Engineer: The target is a bacterial STAS domain-containing protein, and the site mixes greasy tryptophans and leucines with charged side chains and loop backbone. How does an antibody Fv cover the first while satisfying the rest?

Target: MRAAMPEYYEIKIMGHLDLHWSDWFAGMKLTHLEGDETLLAGTLPDQAALHSLLERIRDLNLTLILVNCGSPSTQDADKNNKE

Starting Fv: VH: QVQLVQSGAEVKKPGSSVKVSCKASGGINRGTVISWVRQAPGQGLEWMGWILLSSGETNYAQKFQGRVIITADESSNTAYMELNSLKSEDTAVYYCAKVNLGIYFRGSDDGSDYLDIWGQGTMVTVSS VL: DIVLTQTPLSLPVSLGDQASISCRSSQSALDSDGNNYFHWYLQKPGQSPKLLIYKASKRASGVPDRFSGSGSGTDFTLKISRVEAEDLGVYFCSQRESPFTFTFGAGTKLELK

Folding the sequences together gives this model.
């Protein structure tokens, strides 16, 4: 339908990728997690941006673990009507 | 072990083109990036461009933009570098090299953006 | 574009000498993750270049302890504590400009006096 709205995404890949790759992955913040995973987190402007990012992950033969749309637990909790 | 084997030496006339091949073998994957670097006799290394084998996405050094075409055949794990409108100053050894993306586990620090595996080089001589 | 300036361009030595090679960058190699994306390659006579040092100070696999790299930001140094015959060749510094994109120094030829 209408205008896409920016959404917050958390994307996990297997392994620790060097953290300097932020710009390659659409400005997402990279964080190393326990269990040899890398979290890519940040806001993407629309679904096309999300699919472009996922395509970059696939093209580099990185193992995708999950894609989650929504706020990080702490930041979503800061919204006015959250508990 | 990953190996990069390049096509043989070539002698070319000014104004012609050359196409150098680089066949990757030994456990490469879809995420392999091949970079091209040249070295004129007695000179240093000059980066020319890269290709991501899985997508065919390329990036070229500004100096070579418009003269270089880097392509790949994913089914044969072969990258190609074509340099057009050759001049005598294009006489050089042309190398392909695999870029290390660097995914590491359990505290290993192997990740980095460097050229870890190099082909043997292809001498291209441009003379009248 | 990043410009890497190596000094010296030629370094004559005797076997057993210490050797020191410098490389200065026009742009900092220090990333926000705290690493310097700055590397050293050795090209022995008649061979392709081979990675020697990555991230300024980390030795590549099989590289002997007599090689050490140091520096941060714009100034980097490669040292060889005791030169052996197998160390002769041309040393290149290199820096990442963007993903998969590199700049090289002009090289330092390590050769016998």
């Amino acid at each position: 339908m209408r205008a896409a709205m920016p959404e917050y995404y958390e994307i996990k890949i297997m392994g620790h990728l060097d953290l300097h790759w932020s710009d390659w992955f659409a400005g997402m913040k990279l964080t190393h997690l326990e269990g040899d995973e890398t979290l890519l987190a940040g806001t993407l402007p629309d679904q096309a941006a999300l699919h472009s990012l996922l395509e970059r992950i696939r093209d580099l033969n990185l193992t995708l673990i999950l894609v989650n749309c929504g706020s990080p637990s702490t930041q979503d909790a800061d919204k006015n009507n959250k508990e | 072990q990953v190996q990069l084997v390049q096509s043989g030496a070539e002698v070319k006339k000014p104004g012609s083109s050359v196409k150098v091949s680089c066949k990757a073998s030994g456990g490469i994957n879809r995420g392999t990036v091949i970079s091209w670097v040249r070295q004129a006799p007695g000179q240093g290394l000059e980066w020319m461009g890269w290709i991501l084998l899985s997508s065919g996405e390329t990036n070229y050094a500004q100096k070579f933009q418009g003269r270089v075409i880097i392509t790949a055949d994913e089914s044969s794990n072969t990258a190609y570098m074509e340099l057009n409108s050759l001049k005598s100053e294009d006489t050089a050894v042309y190398y392909c090299a695999k870029v290390n993306l660097g995914i590491y586990f359990r505290g290993s620090d192997d990740g980095s953006d460097y050229l870890d595996i190099w082909g043997q080089g292809t001498m291209v001589t441009v003379s009248s | 574009d990043i410009v890497l300036t190596q000094t010296p361009l030629s370094l004559p030595v005797s076997l057993g000498d210490q050797a020191s090679i410098s490389c200065r960058s026009s742009q900092s190699a220090l990333d926000s993750d705290g690493n310097n994306y700055f590397h050293w390659y050795l090209q022995k006579p008649g061979q392709s270049p081979k990675l020697l040092i990555y991230k300024a100070s980390k030795r590549a696999s099989g590289v002997p302890d007599r090689f050490s790299g140091s520096g941060s930001g714009t100034d980097f140094t490669l040292k060889i504590s005791r030169v052996e015959a197998e160390d002769l060749g041309v040393y290149f510094c290199s820096q990442r400009e963007s993903p998969f994109t590199f700049t090289f120094g002009a090289g330092t030829k390590l050769e016998l006096k």

Analyst: All structures and binding effects here are computed predictions, not measurements. Numbering is sequential along each chain. Antibody residues carry VH or VL, and unmarked residues are the target's. The parent is the best design so far.

Engineer: Take VH leucine 101 to tyrosine, phenylalanine 105 to glycine and aspartate 113 to leucine. The leucine packs against Leu17 and Trp21, the phenylalanine against Met14, Gly15 and Asp36, and the aspartate grazes His20 and Trp21. Is this variant worse?

Analyst: Yes, predicted binding is worse. VH Tyr101 meets Trp21 and Leu60, while VH Gly105 only brushes His16 and VH Leu113 Asp18. Losing the phenylalanine's packing is a plausible cause, though not isolated.

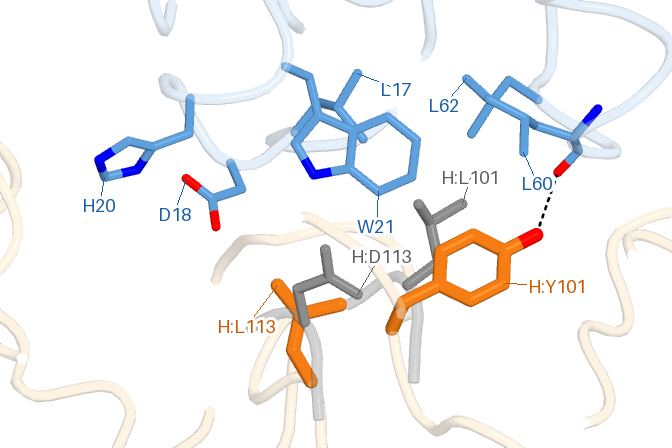
VH leucine 101 to tyrosine and aspartate 113 to leucine near Leu17, Asp18, His20 and Trp21, with old side chains gray, new ones orange and target residues blue. Only one of the repeated predictions is pictured each time, with dashes for its possible hydrogen bonds; the text follows the consensus of the predictions, so the two can differ.

Engineer: Consider VH arginine 106 to aspartate, VH serine 112 to tyrosine and VL phenylalanine 100 to tyrosine. The first two hydrogen-bond through backbone to Asp36 and Asp18 respectively, and the phenylalanine lies against Trp21 and Trp24. Which way does binding move?

Analyst: Sharply downward in the prediction, with no reliable pose. Repulsion between VH Asp106 and Asp36 could contribute, as could the added bulk elsewhere.

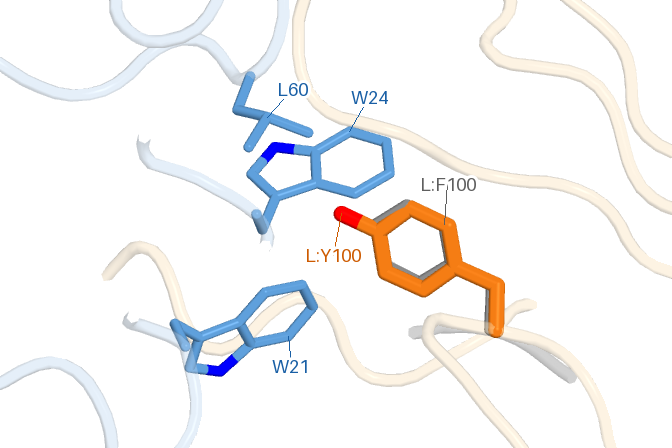
VL phenylalanine 100 to tyrosine, overlaid on the parent's pose, near Trp21, Trp24 and Leu60.

Engineer: VH Gly31 just skims Asp59, Leu60 and Asn61. Hypothetically, would glycine 31 to tyrosine help or hurt the Fv's grip on the target?

Analyst: It is predicted to hurt badly, and no trustworthy placement emerges. Perhaps there is no room for a ring, or the loop needs glycine's backbone freedom.

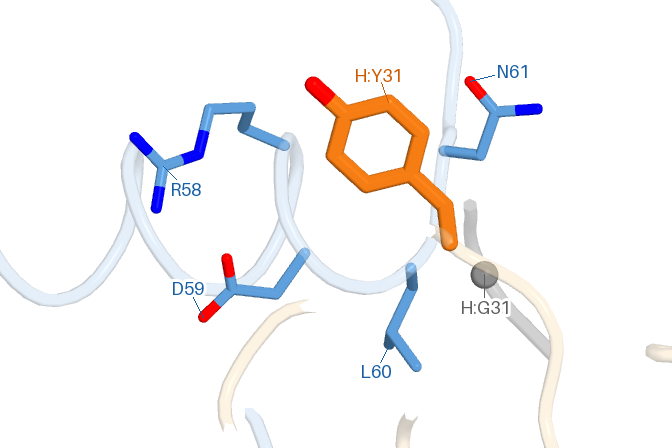
VH glycine 31 to tyrosine beside Arg58, Asp59, Leu60 and Asn61.

Engineer: Combine VH arginine 30 to phenylalanine, VH tyrosine 104 to threonine and VL phenylalanine 100 to valine. The arginine touches Asn61 near the like-charged Arg58, the tyrosine packs and pairs backbones with His16, and the phenylalanine meets both tryptophans. Is binding tighter?

Analyst: No, it is predicted to be weaker. VH Phe30 lies against Arg58, Asp59 and Asn61, and VL Val100 still reaches the tryptophans. VH Thr104 keeps the backbone bond without the packing, and VH Asn29 loses Asn61. Shrinking two aromatics may outweigh any relief of repulsion.

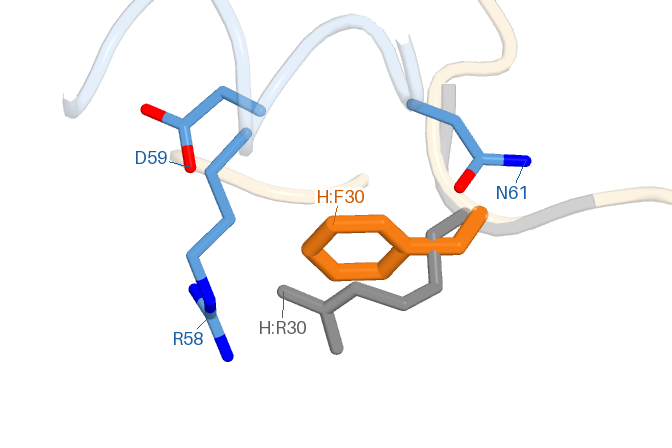
VH arginine 30 to phenylalanine near Arg58, Asp59 and Asn61.

Engineer: Does VH arginine 106 to threonine, at the backbone bond to Asp36, strengthen the hold?

Analyst: No, computed binding stays roughly where it was. Threonine keeps that bond and adds another to Asp36, suggesting that the positive charge is dispensable.

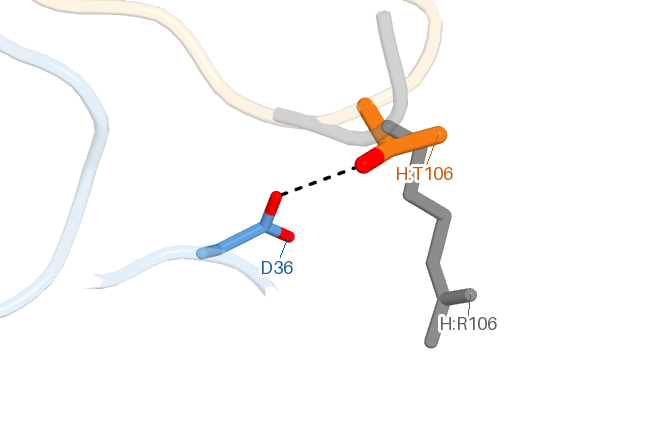
VH arginine 106 to threonine beside Asp36.

Engineer: VL Tyr37 rests against His20. What's the verdict on tyrosine 37 to phenylalanine?

Analyst: Indifferent, with no real change predicted. The ring keeps His20 and also meets Asp18, while VH Ile103 gains Leu17. The hydroxyl seems to contribute little.

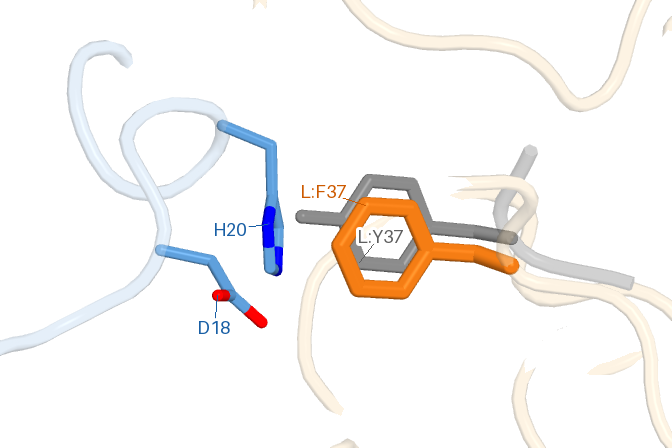
VL tyrosine 37 to phenylalanine near Asp18 and His20.

Engineer: VL Pro99 sits against Trp21 and Trp24. Is the proline 99 to isoleucine variant worse than the parent?

Analyst: No, it is predicted to bind better and becomes the parent. Isoleucine touches the same tryptophans, and VH Ile103 shifts from Gly15 to Leu17. The contacts alone don't explain the gain, but a larger, branched hydrocarbon may fit those rings more snugly.

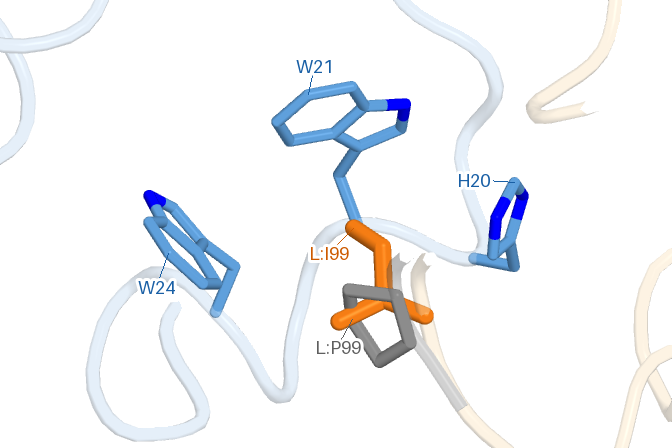
VL proline 99 to isoleucine near His20, Trp21 and Trp24.

Engineer: VH Glu57 forms a salt bridge with Arg56. Where does glutamate 57 to isoleucine send binding?

Analyst: Downward, in the model. Isoleucine merely grazes Asp59, and the lost charge pair is the likely cost.

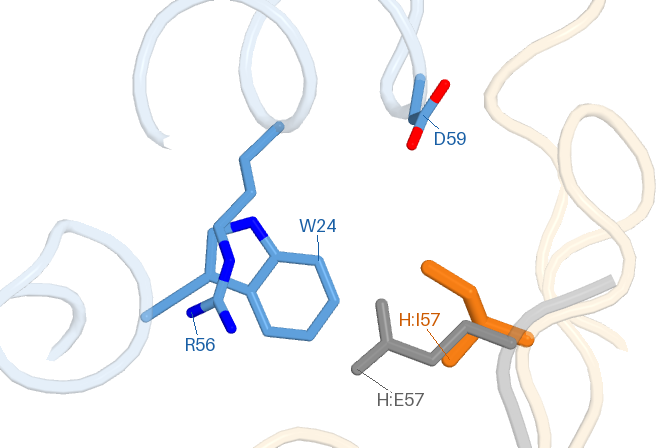
VH glutamate 57 to isoleucine near Trp24, Arg56 and Asp59.

Engineer: Take VH tryptophan 50 to tyrosine, leucine 52 to alanine and serine 54 to tyrosine. The tryptophan contacts Trp24, the leucine Asp59 and Leu60, and the serine bonds to Asp59's backbone. Would the Fv gain or lose by them?

Analyst: It is predicted to bind much worse, without a dependable pose. Shrinking two hydrophobic side chains while enlarging a small polar one may spoil the fit, but their shares are unknown.

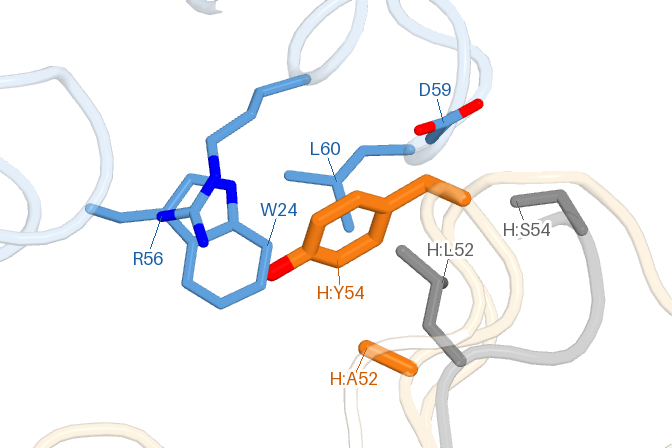
VH serine 54 to tyrosine and leucine 52 to alanine, overlaid on the parent's pose, near Trp24, Arg56, Asp59 and Leu60.

Engineer: VH Phe105 covers Met14, Gly15 and Asp36. Does phenylalanine 105 to tyrosine bind more tightly?

Analyst: No, expected binding is essentially unchanged. Tyrosine keeps those contacts, so the ring probably does the work.

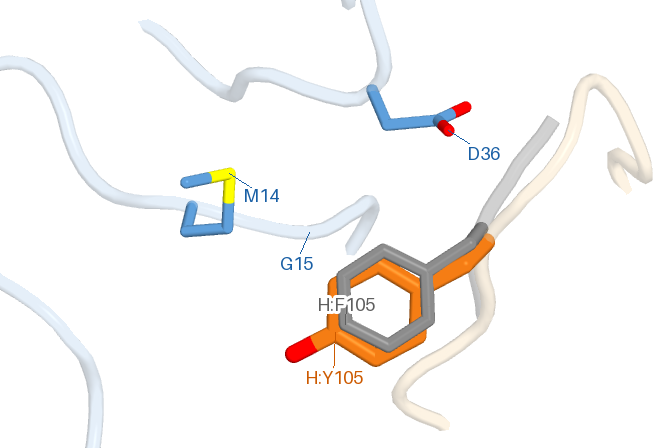
VH phenylalanine 105 to tyrosine beside Met14, Gly15 and Asp36.

Engineer: VH Asp113 hardly reaches His20. Does aspartate 113 to asparagine strengthen binding?

Analyst: No, the prediction stays about level. Asparagine brushes Asp18 and Trp21, and VL Lys55 loses its salt bridge to Asp18. Either that bridge matters little or removing a nearby negative charge compensates.

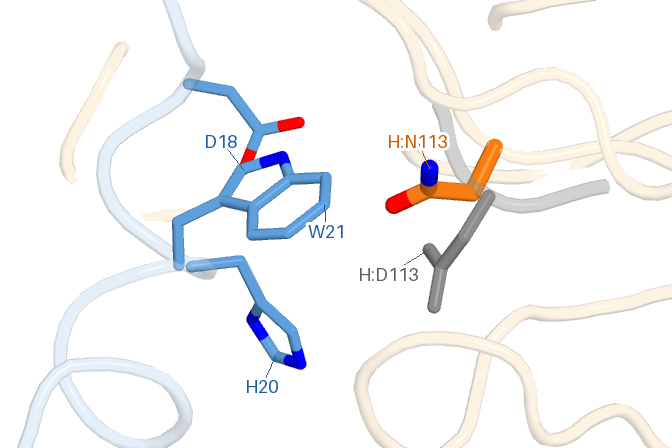
VH aspartate 113 to asparagine near Asp18, His20 and Trp21.

Engineer: What's the verdict on VH arginine 30 to lysine, VH tyrosine 104 to alanine and VL tyrosine 37 to leucine? The originals contact Asn61, His16's backbone and His20, respectively.

Analyst: Unfavorable, with weaker binding predicted. VH Ala104 keeps the backbone bond and VL Leu37 keeps His20, but VH Lys30 only skims Asp59 and Asn61, and VH Asn29 loses Asn61. Thinner contact there may matter, as may the two missing rings.

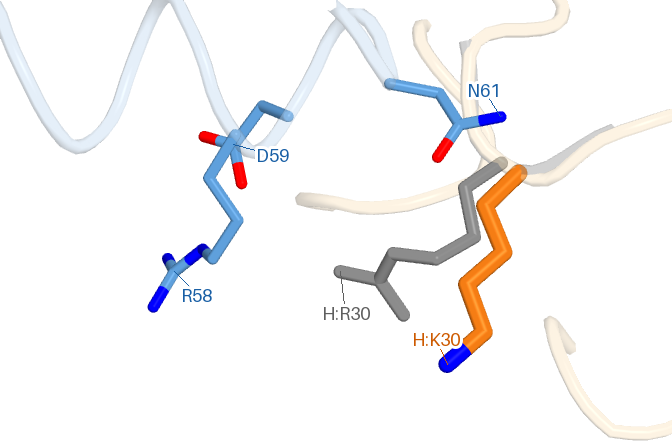
VH arginine 30 to lysine near Arg58, Asp59 and Asn61.

Engineer: Consider VH arginine 30 to glutamine, leucine 101 to valine and isoleucine 103 to valine. The arginine touches Asn61, the leucine Trp21, and the isoleucine Leu17 and Leu62. Is this variant worse?

Analyst: Yes, its computed binding is worse. VH Gln30 makes only glancing contact, VH Val101 keeps Trp21, and VH Val103 moves to Gly15. VH Ser112 regains its backbone bond to Asp18, but shortening three side chains together may loosen the packing.

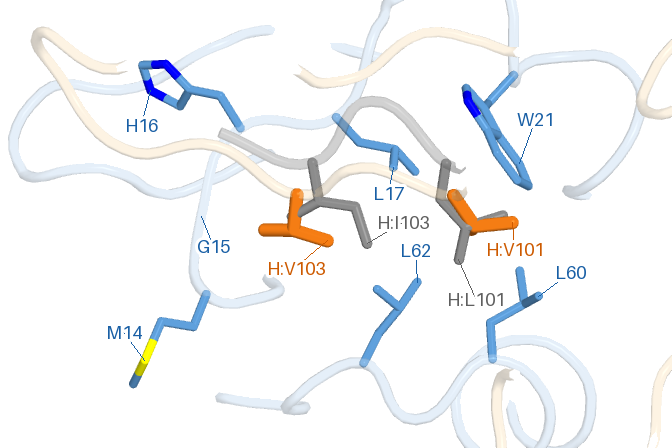
VH isoleucine 103 to valine and leucine 101 to valine near Gly15, Leu17, Trp21 and Leu62.

Engineer: Combine VH isoleucine 103 to valine, VH arginine 106 to serine and VL aspartate 31 to leucine. The isoleucine meets Leu17 and Leu62, the arginine's backbone bonds to Asp36, and the aspartate grazes His20. Which way does binding go?

Analyst: Upward in the prediction, making this the parent. VH Val103 contacts Gly15 and Leu17, VH Ser106 adds a bond to Asp36, and VL Leu31 reaches Leu19. VH Leu101 also gains Leu60, and VH Tyr104 packs and bonds with Asp18. The new leucine pairing is a tempting explanation, since the valine also appears in a weaker variant and threonine's similar bond is neutral, but no mutation is isolated.

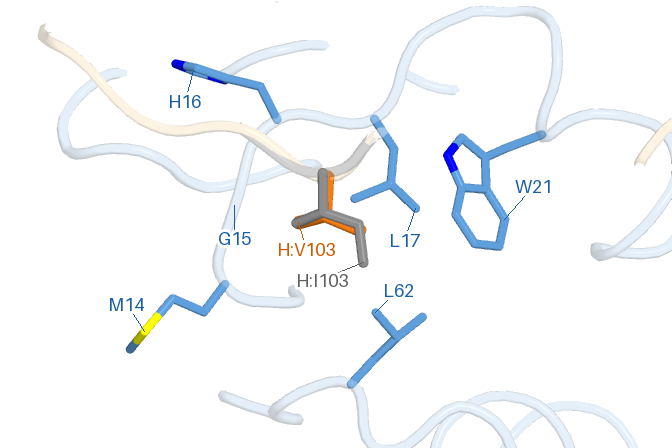
VH isoleucine 103 to valine near Gly15, Leu17, Trp21 and Leu62.

Engineer: Take VH leucine 101 to proline, VH phenylalanine 105 to tyrosine and VL threonine 101 to leucine. The leucine packs against Trp21 and Leu60, with a backbone bond to Trp21. The phenylalanine covers Met14, Gly15 and Asp36, and the threonine has no consistent contact. Would this variant hold on more firmly or less?

Analyst: Less firmly, as modelled. VH Pro101 keeps the packing but loses the bond, VH Tyr105 loses Met14, and VL Leu101 stays off the target. VH Tyr104 loses Asp18 and VH Leu52 loses Trp24, despite new VL contacts with His20. Proline may distort the loop, given that the tyrosine alone is neutral in an earlier parent.

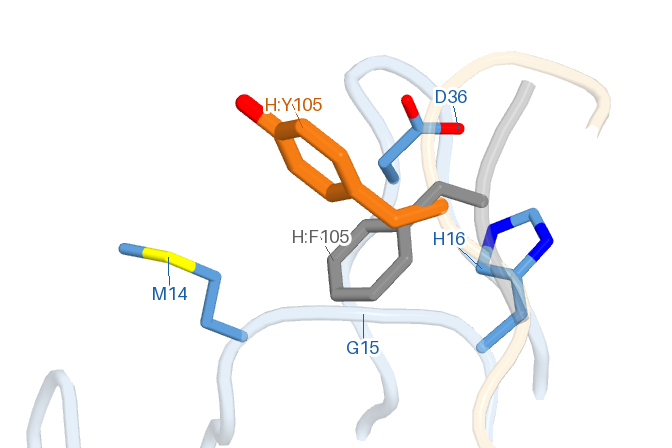
VH phenylalanine 105 to tyrosine near Met14, Gly15, His16 and Asp36.

Engineer: Which design comes out best overall?

Analyst: The one carrying VL Leu31 and Ile99 with VH Val103 and Ser106. It is predicted to bind far better than the start, with moderate confidence in the interface.

Final Fv: VH: QVQLVQSGAEVKKPGSSVKVSCKASGGINRGTVISWVRQAPGQGLEWMGWILLSSGETNYAQKFQGRVIITADESSNTAYMELNSLKSEDTAVYYCAKVNLGVYFSGSDDGSDYLDIWGQGTMVTVSS VL: DIVLTQTPLSLPVSLGDQASISCRSSQSALLSDGNNYFHWYLQKPGQSPKLLIYKASKRASGVPDRFSGSGSGTDFTLKISRVEAEDLGVYFCSQRESIFTFTFGAGTKLELK

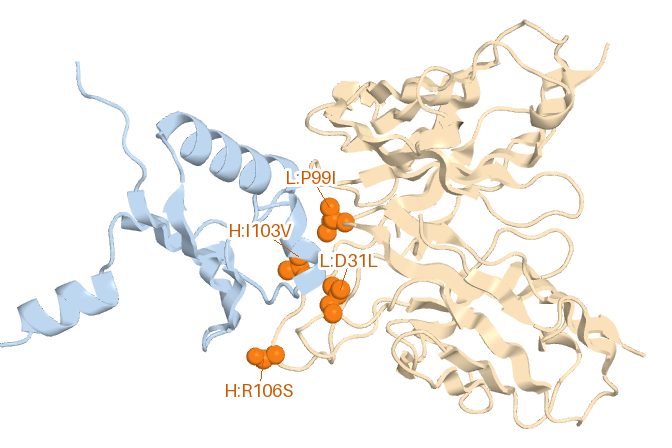
The whole final complex, with the target pale blue, the binder pale orange and side chains differing from the start as orange spheres.

Engineer: So what does this target want from a binder?

Analyst: The predictions favor hydrophobic cover for Trp21, Trp24 and Leu60 from VL Ile99 and Phe100 and VH Trp50, Leu52 and Leu101. They favor an acid at VH 57 facing Arg56, and accept either phenylalanine or tyrosine at VH 105 and VL 37. VH Tyr104 pairs backbones with His16, and a small hydroxyl side chain at VH 106 suffices for Asp36. Leucine at VL 31, against Leu19, looks promising.

The clearest things to avoid are a bulky ring at VH 31 and loss of the Arg56 salt bridge. More tentatively, because these mutations come in groups, the predictions disfavor replacing VH Arg30 or Leu101, stripping the rings from VH 104 or 105, enlarging VH Ser54, and placing an acid beside Asp36.